# Nanobody mutations at a helical site on a carboxymuconolactone decarboxylase family protein

An isoleucine near the target's C-terminus lay beneath the starting nanobody, touched by its framework and all three CDRs. The target was a carboxymuconolactone decarboxylase family protein from Paraburkholderia bannensis, possibly a single domain of it. All structures and binding effects described here were computed rather than measured, and are plausible estimates at best.

Target sequence: MQISRMDAGSALISSLYGSSYQDALERLGEIAPHFRDLIVEVIAGTVYTRAQLDQRSRELVAIASLATLGHALPQLKVHVAGALALGWTRSEIVEVLTQVAMHAGFPAARNAIMAAAEVFEAQQILDHKVPQ

Starting nanobody (VHH): EVQLVESGGGLVQPGGSLRLSCAASDYLSNLLVVGWYRQAPGKGREFVAAIMGKLITYYADSVKGRFTISRDNSKNTVYLQMNSLRAEDTAVYYCAARRRGGGSRLYWGQGTQVTVSS

The predicted pose of the binder on its target:
Amino acid sequence: MQISRMDAGSALISSLYGSSYQDALERLGEIAPHFRDLIVEVIAGTVYTRAQLDQRSRELVAIASLATLGHALPQLKVHVAGALALGWTRSEIVEVLTQVAMHAGFPAARNAIMAAAEVFEAQQILDHKVPQ
Amino acid sequence: EVQLVESGGGLVQPGGSLRLSCAASDYLSNLLVVGWYRQAPGKGREFVAAIMGKLITYYADSVKGRFTISRDNSKNTVYLQMNSLRAEDTAVYYCAARRRGGGSRLYWGQGTQVTVSS
Repeated sequence: MQISRMDAGSALISSLYGSSYQDALERLGEIAPHFRDLIVEVIAGTVYTRAQLDQRSRELVAIASLATLGHALPQLKVHVAGALALGWTRSEIVEVLTQVAMHAGFPAARNAIMAAAEVFEAQQILDHKVPQ
Repeated sequence: EVQLVESGGGLVQPGGSLRLSCAASDYLSNLLVVGWYRQAPGKGREFVAAIMGKLITYYADSVKGRFTISRDNSKNTVYLQMNSLRAEDTAVYYCAARRRGGGSRLYWGQGTQVTVSS
């Protein structure tokens, strides 16, 4: 039985990012529903489901690509959070971003590392030892 | 200093819904992360959900698919939409936030009671 690209993309987004990215896509869809559908069907449902590269590796590619752009830091943070959920360590993510400087320049890499650090700091709220 | 005020708690039947609100005394853009914890009688405080910026949310496994966290920057308010409520969700729900650039300190609200019973 064949699953539509929309269904496959929605399932992938839910499994990697949970409801948070879905909520953001819903808000985007209020303005540009065709663009939301392209993200879900093409990027998530077609490209990211290909077996030639596993999901963990695809997150590093996304992180490096978005860091290189420099203007997509909100999207970079989503993929940093996803990489952590898939088991990449903070030091491994910083290493990827450090390597970005070699090809894309130090300002882009620095800004990306600082954006990742916000995700690392925010993730501490998930610890069960919360100060009162 | 950040003050957080929860509202929206109450009594609801199993399967019902509630929406909790957390109003912040600072702009949400100055907060790194805002989240919800809950504490049932005789139990420790447990994480429920958190939102960082507009795109990144975290959920405890026990609430995934039933609860949705969101934010409205124009109202400086974070919401927790709780659907398909169960007796196990009965607790005092606390809003918590970390200030951007403020170190590890969490600011806490006073809590709002949610009771799920027939």

Residues are numbered sequentially along each chain, not by an antibody scheme. The isoleucine, target I125, belonged to a helical stretch running from E118 to L126. Binder CDR2 also reached target S19, S20 and R27, and a patch formed by P74, K77 and V78. Each candidate carried mutations in the binder and was compared with the reference, the best design up to that point.

## 1. Y58W

Y58W ranked far better than the starting design and became the reference. The CDR2 tyrosine had rested against target Q123 and L126. Tryptophan kept both contacts and added target A122, although binder L55 lost touch with target P74. The larger ring probably covered more of the helix's nonpolar surface.

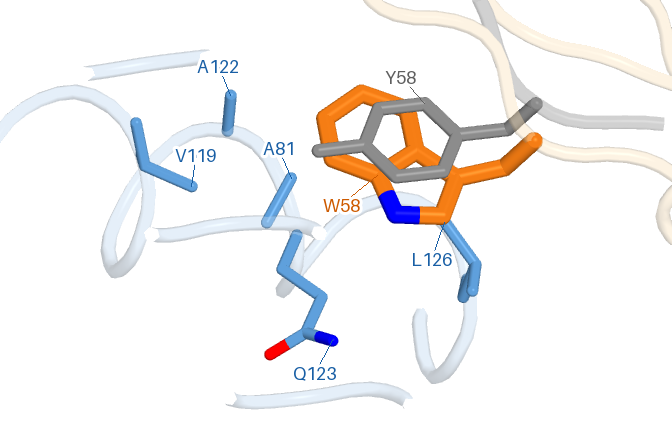
Y58W near target A122, Q123 and L126, with the old side chain in gray, the new one in orange and target residues in blue. Only one of the repeated predictions is pictured each time, with dashes for its possible hydrogen bonds; the text counts only contacts that most of the models share.

## 2. K54E/L55M/R98L

K54E/L55M/R98L was predicted to improve binding, and all three mutations were carried forward. In CDR2, K54 had only grazed target S20, whereas glutamate formed a salt bridge with target R27. Methionine at 55 retained the leucine's contacts with target Y21 and V78 and extended to A24 and P74.

In CDR3, R98 had hydrogen-bonded to target Q124 and the E121 backbone, while leucine made only light contact. Framework Y37 gained a hydrogen bond to the target H128 backbone. Complementary charge and broader packing were plausible benefits, but this candidate could not separate the three mutations.

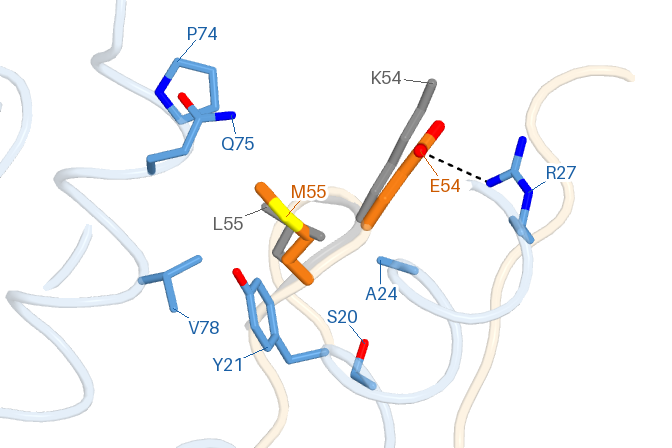
L55M and K54E with target Y21, A24, R27, P74 and V78.

## 3. I51L

I51L ranked level with the reference and was not kept. Both isomers merely brushed target S20 from CDR2, so moving the branch point changed little. An unfavorable approach between binder R100 and target K77, both positive, disappeared without evident benefit.

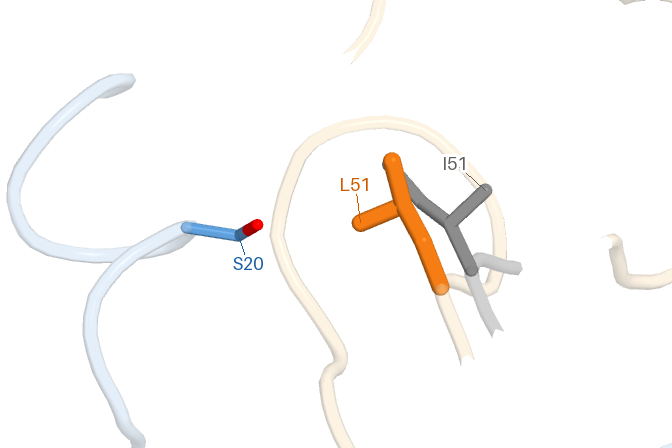
I51L beside target S20.

## 4. I51V

Predicted affinity was essentially unchanged with I51V, so the reference stood. The shorter valine stayed in marginal contact with target S20. Elsewhere, binder Y37 gained packing against target H128, while framework R45 and W108 lost contact with target V130. Side-chain size at 51 appeared to matter little over this range.

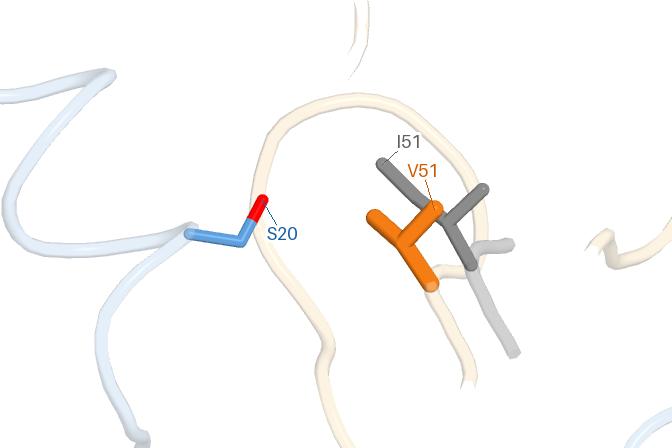
I51V next to target S20.

## 5. R100N

R100N scored about the same as the reference and was set aside. The CDR3 arginine had formed a salt bridge with target E118 but also sat near the positive target K77. Asparagine made no persistent target contact, and binder Y37 picked up target H128. Losing an attraction and a repulsion together may have left little net effect.

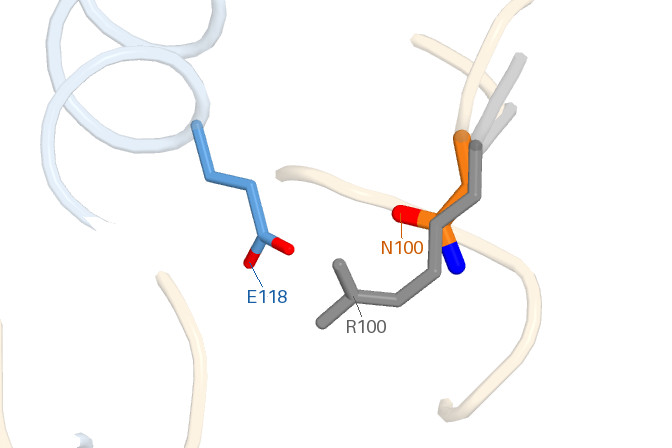
R100N with target E118.

## 6. L98P

L98P ranked far worse and was rejected. Leucine had only skimmed target E121, A122, Q124 and I125, yet with proline the complex could not be modelled reliably. Such light contacts hardly explained the loss. Proline lacks a backbone NH and restricts the main chain, so it may have distorted the base of CDR3.

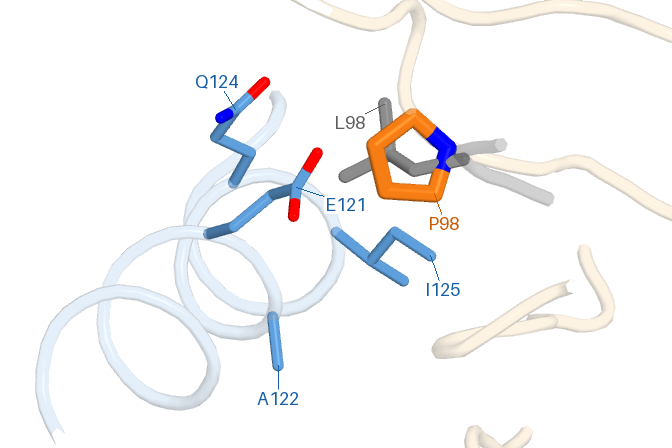
L98P near target E121, A122, Q124 and I125.

## 7. L98I

L98I was predicted to impair binding severely and was dropped. Isoleucine packed against target I125, which leucine had only grazed, and binder S104 also met that residue. However, binder V33 lost I125, and V33 and A50 now touched target L126. Binder Y37 lost its hydrogen bonds to the backbone of target I125 and H128. Branching next to the main chain may have displaced the end of the target helix, at a cost greater than the new packing repaid.

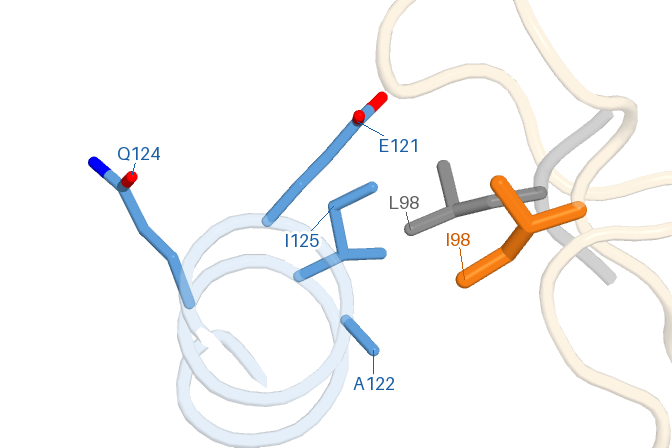
L98I alongside target E121, A122, Q124 and I125.

## 8. V33L/I56S/Y59S

V33L/I56S/Y59S scored far below the reference and was discarded. In the reference, CDR1 V33 lay against target A122 and I125, CDR2 I56 against target K77 and V78, and Y59 lightly against target S19. No dependable binding geometry emerged for the candidate. Crowding by leucine or loss of nonpolar packing with serine at 56 could have been responsible, but no single mutation could be blamed.

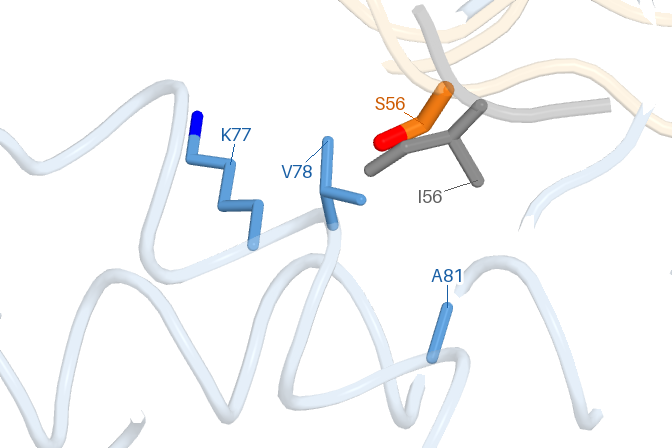
I56S with target K77, V78 and A81.

## 9. T57S

Predicted affinity was higher with T57S, which became the reference. The CDR2 threonine had simply packed against target S20, whereas serine hydrogen-bonded to both its side chain and its backbone. Binder M55 also gained a backbone-to-backbone hydrogen bond with target Y21. Removing the methyl group while keeping the hydroxyl probably let the loop settle closer to this segment.

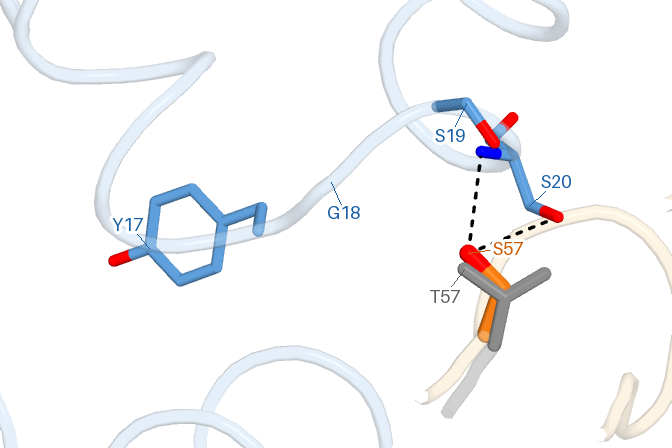
T57S beside target G18, S19 and S20.

## 10. I51N

I51N neither raised nor lowered the ranking appreciably and was not adopted. Asparagine turned a faint contact with target S20 into a hydrogen bond, and binder S57 gained one to the target S19 backbone. The new bonds may only have replaced bonds to water. Like the nonpolar substitutions, this result suggested a tolerant position.

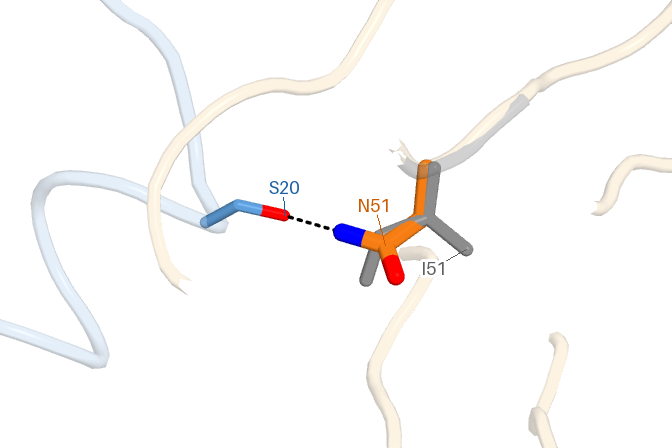
I51N with target S20.

## 11. V34I

V34I was predicted to leave binding much as it was, and valine was retained. Both side chains at this CDR1 position made only glancing contact with target I125, and nothing else at the interface changed. The extra carbon apparently found no further target surface.

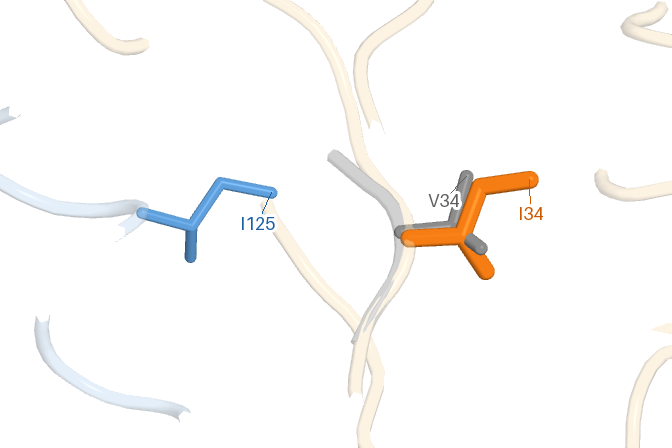
V34I near target I125.

## 12. Y59K

Y59K scored on a par with the reference and was not carried forward. The CDR2 tyrosine had both packed against and hydrogen-bonded to target S19. Lysine kept a hydrogen bond without the packing, and binder S57 lost its bond to the target S20 backbone. The aromatic ring therefore seemed dispensable.

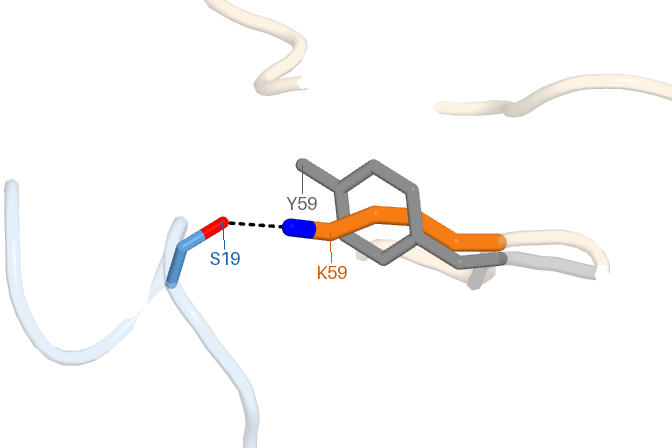
Y59K next to target S19.

## 13. I56Y

Predicted affinity was far lower with I56Y, and isoleucine stayed. It had fitted against target V78 and K77, whose long side chain offers a nonpolar stem. The tyrosine candidate could not be placed on the target with confidence, perhaps because its large, rigid ring did not fit that space.

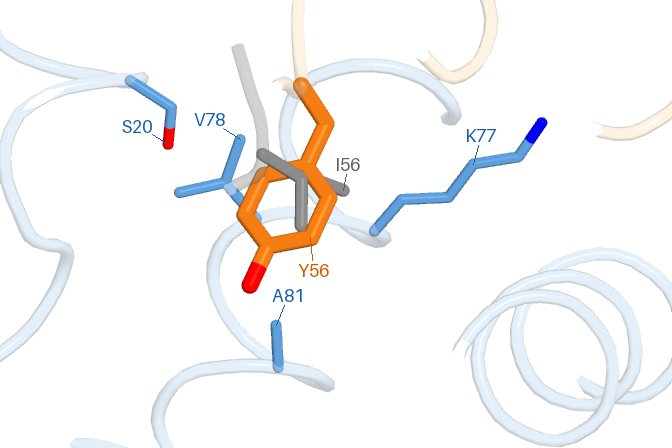
I56Y among target S20, K77, V78 and A81.

## 14. L98R

The reversion L98R ranked about equal to the reference, which kept its leucine. In place of light contacts, arginine packed against target E121 and restored hydrogen bonds to its backbone and to target Q124. Meanwhile, binder Y37 lost its hydrogen bond to target H128, and binder L106 lost its packing there. These changes may have offset each other. The result also suggested that the gain in candidate 2 came mainly from one or both CDR2 mutations.

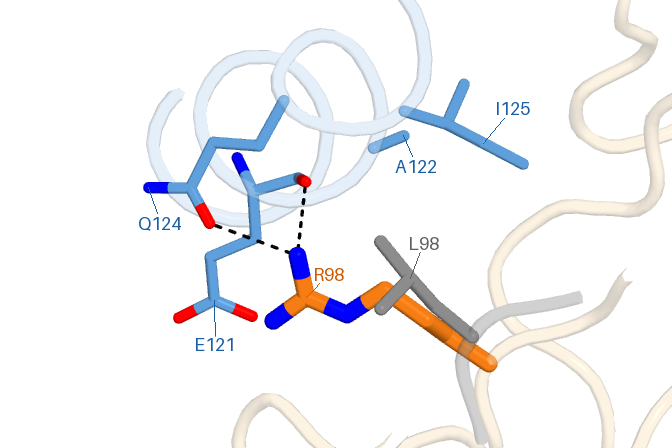
L98R with target E121, A122, Q124 and I125.

## 15. M52I

M52I ranked far worse than the reference and was rejected. The CDR2 methionine had lain against target E118, V119 and A122. Isoleucine reached A122 and L126 instead, and the nanobody shifted on the target. Binder V33 and Y37 lost their packing on target I125 and, along with A50, met L126, while binder L32 lost target A122. The long, unbranched methionine probably held the helix in a position that a shorter, branched residue could not maintain.

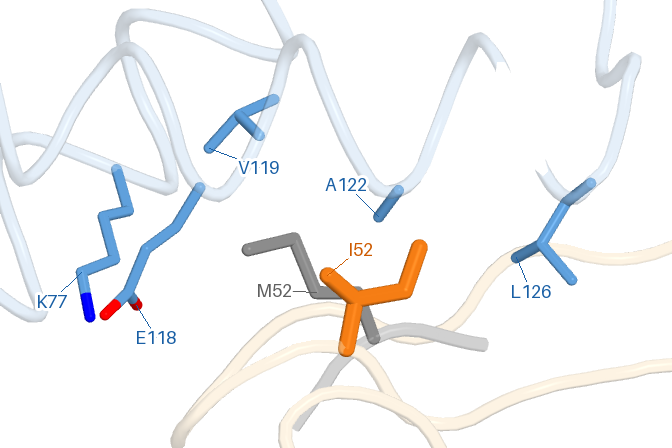
M52I near target E118, V119, A122 and L126.

## 16. I56D

I56D scored far below the reference and was not kept. The isoleucine's packing against target K77 and V78 gave way to an uncertain binding geometry. Although aspartate could in principle pair with the lysine, it would remove nonpolar surface and place a charge beside the valine. Together with I56Y, this pointed to a need for a medium-sized aliphatic side chain.

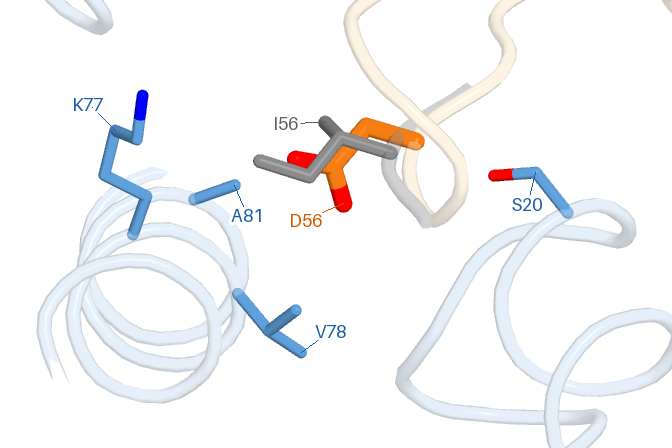
I56D beside target S20, K77, V78 and A81.

## 17. Y59T

Y59T was predicted to improve binding and became the reference. Threonine gave up the tyrosine's hydrogen bond and packing with target S19 and made no lasting contact of its own. However, the backbones of binder M55 and I56 gained hydrogen bonds to target S20, and binder S57 bonded to the target S19 backbone. The benefit was probably indirect: a short side chain may have allowed a closer approach of CDR2 than the longer tyrosine or lysine did.

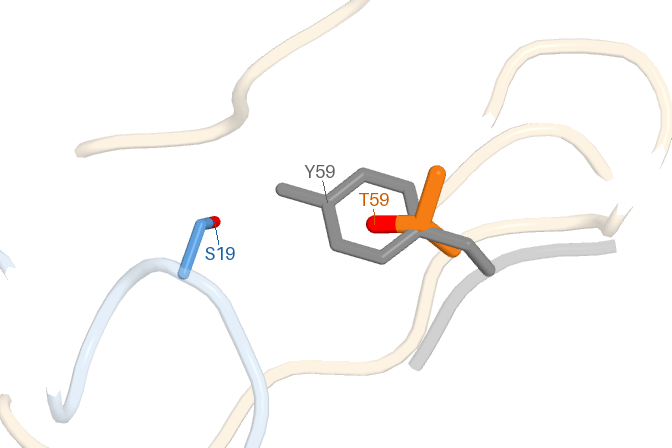
Y59T with target S19.

## 18. M55L/S57T/W58Y

M55L/S57T/W58Y, which restored three starting residues, ranked far worse and was discarded. Leucine at 55 kept target P74 and V78 but lost the packing on Y21 and A24 and the backbone hydrogen bonds to S20 and Y21. Threonine at 57 replaced the serine's hydrogen bonds to target S19 and S20 with packing on S20 alone. Tyrosine at 58, like tryptophan, touched target L126.

Binder I56 gained target A81 but lost its backbone bond to S20, while binder I51 and Y37 lost packing on target S20 and I125, respectively. The loss of the CDR2 hydrogen-bond network was a likely cause, though the share of each mutation was unresolved.

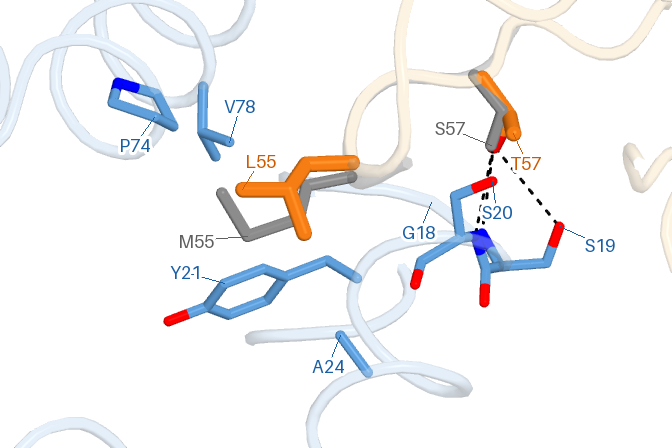
M55L and S57T with target S19, S20, Y21, A24, P74 and V78.

## Best design and requirements of the site

The best design was candidate 17, carrying K54E/L55M/T57S/Y58W/Y59T/R98L. It ranked far better than the starting nanobody, and its interface was predicted with confidence.

Final sequence: EVQLVESGGGLVQPGGSLRLSCAASDYLSNLLVVGWYRQAPGKGREFVAAIMGEMISWTADSVKGRFTISRDNSKNTVYLQMNSLRAEDTAVYYCAALRRGGGSRLYWGQGTQVTVSS

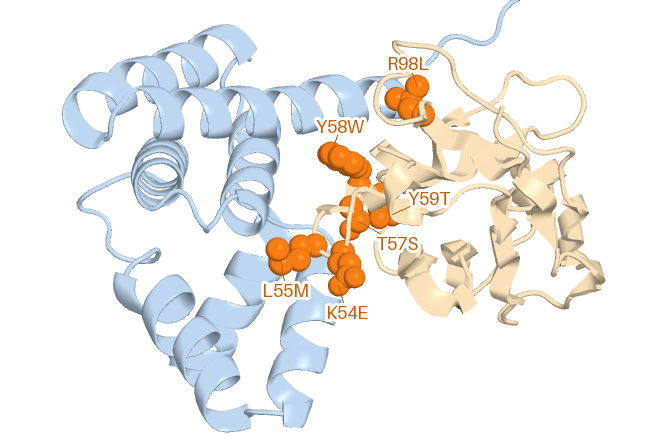
The whole final complex, with the target in pale blue, the binder in pale orange and side chains that differ from the start as orange spheres.

The predictions favored nonpolar coverage of target A122, I125 and L126. Binder L32, V33, F47, A50 and L106 supplied part of it, and Y37 hydrogen-bonded to the backbone of target I125 and H128. Within CDR2, the preferred side chains were a long, flexible methionine at 52, a medium-sized isoleucine at 56 against target K77 and V78, and a large tryptophan at 58.

Around target S19 to Y21, the predictions favored small hydroxyl-bearing residues at binder 57 and 59, which apparently left room for backbone hydrogen bonds. Glutamate at 54 opposite target R27 and methionine at 55 across target Y21, A24, P74 and V78 also suited the site, although neither was tested alone.

Binder positions 34, 51 and 100 tolerated the substitutions tried without gain, and 98 accepted leucine or arginine. The predictions argued against isoleucine at 52, tyrosine or aspartate at 56, and proline or isoleucine at 98. More generally, they disfavored changes that loosened the binder's hold on target I125, even when new contacts appeared elsewhere.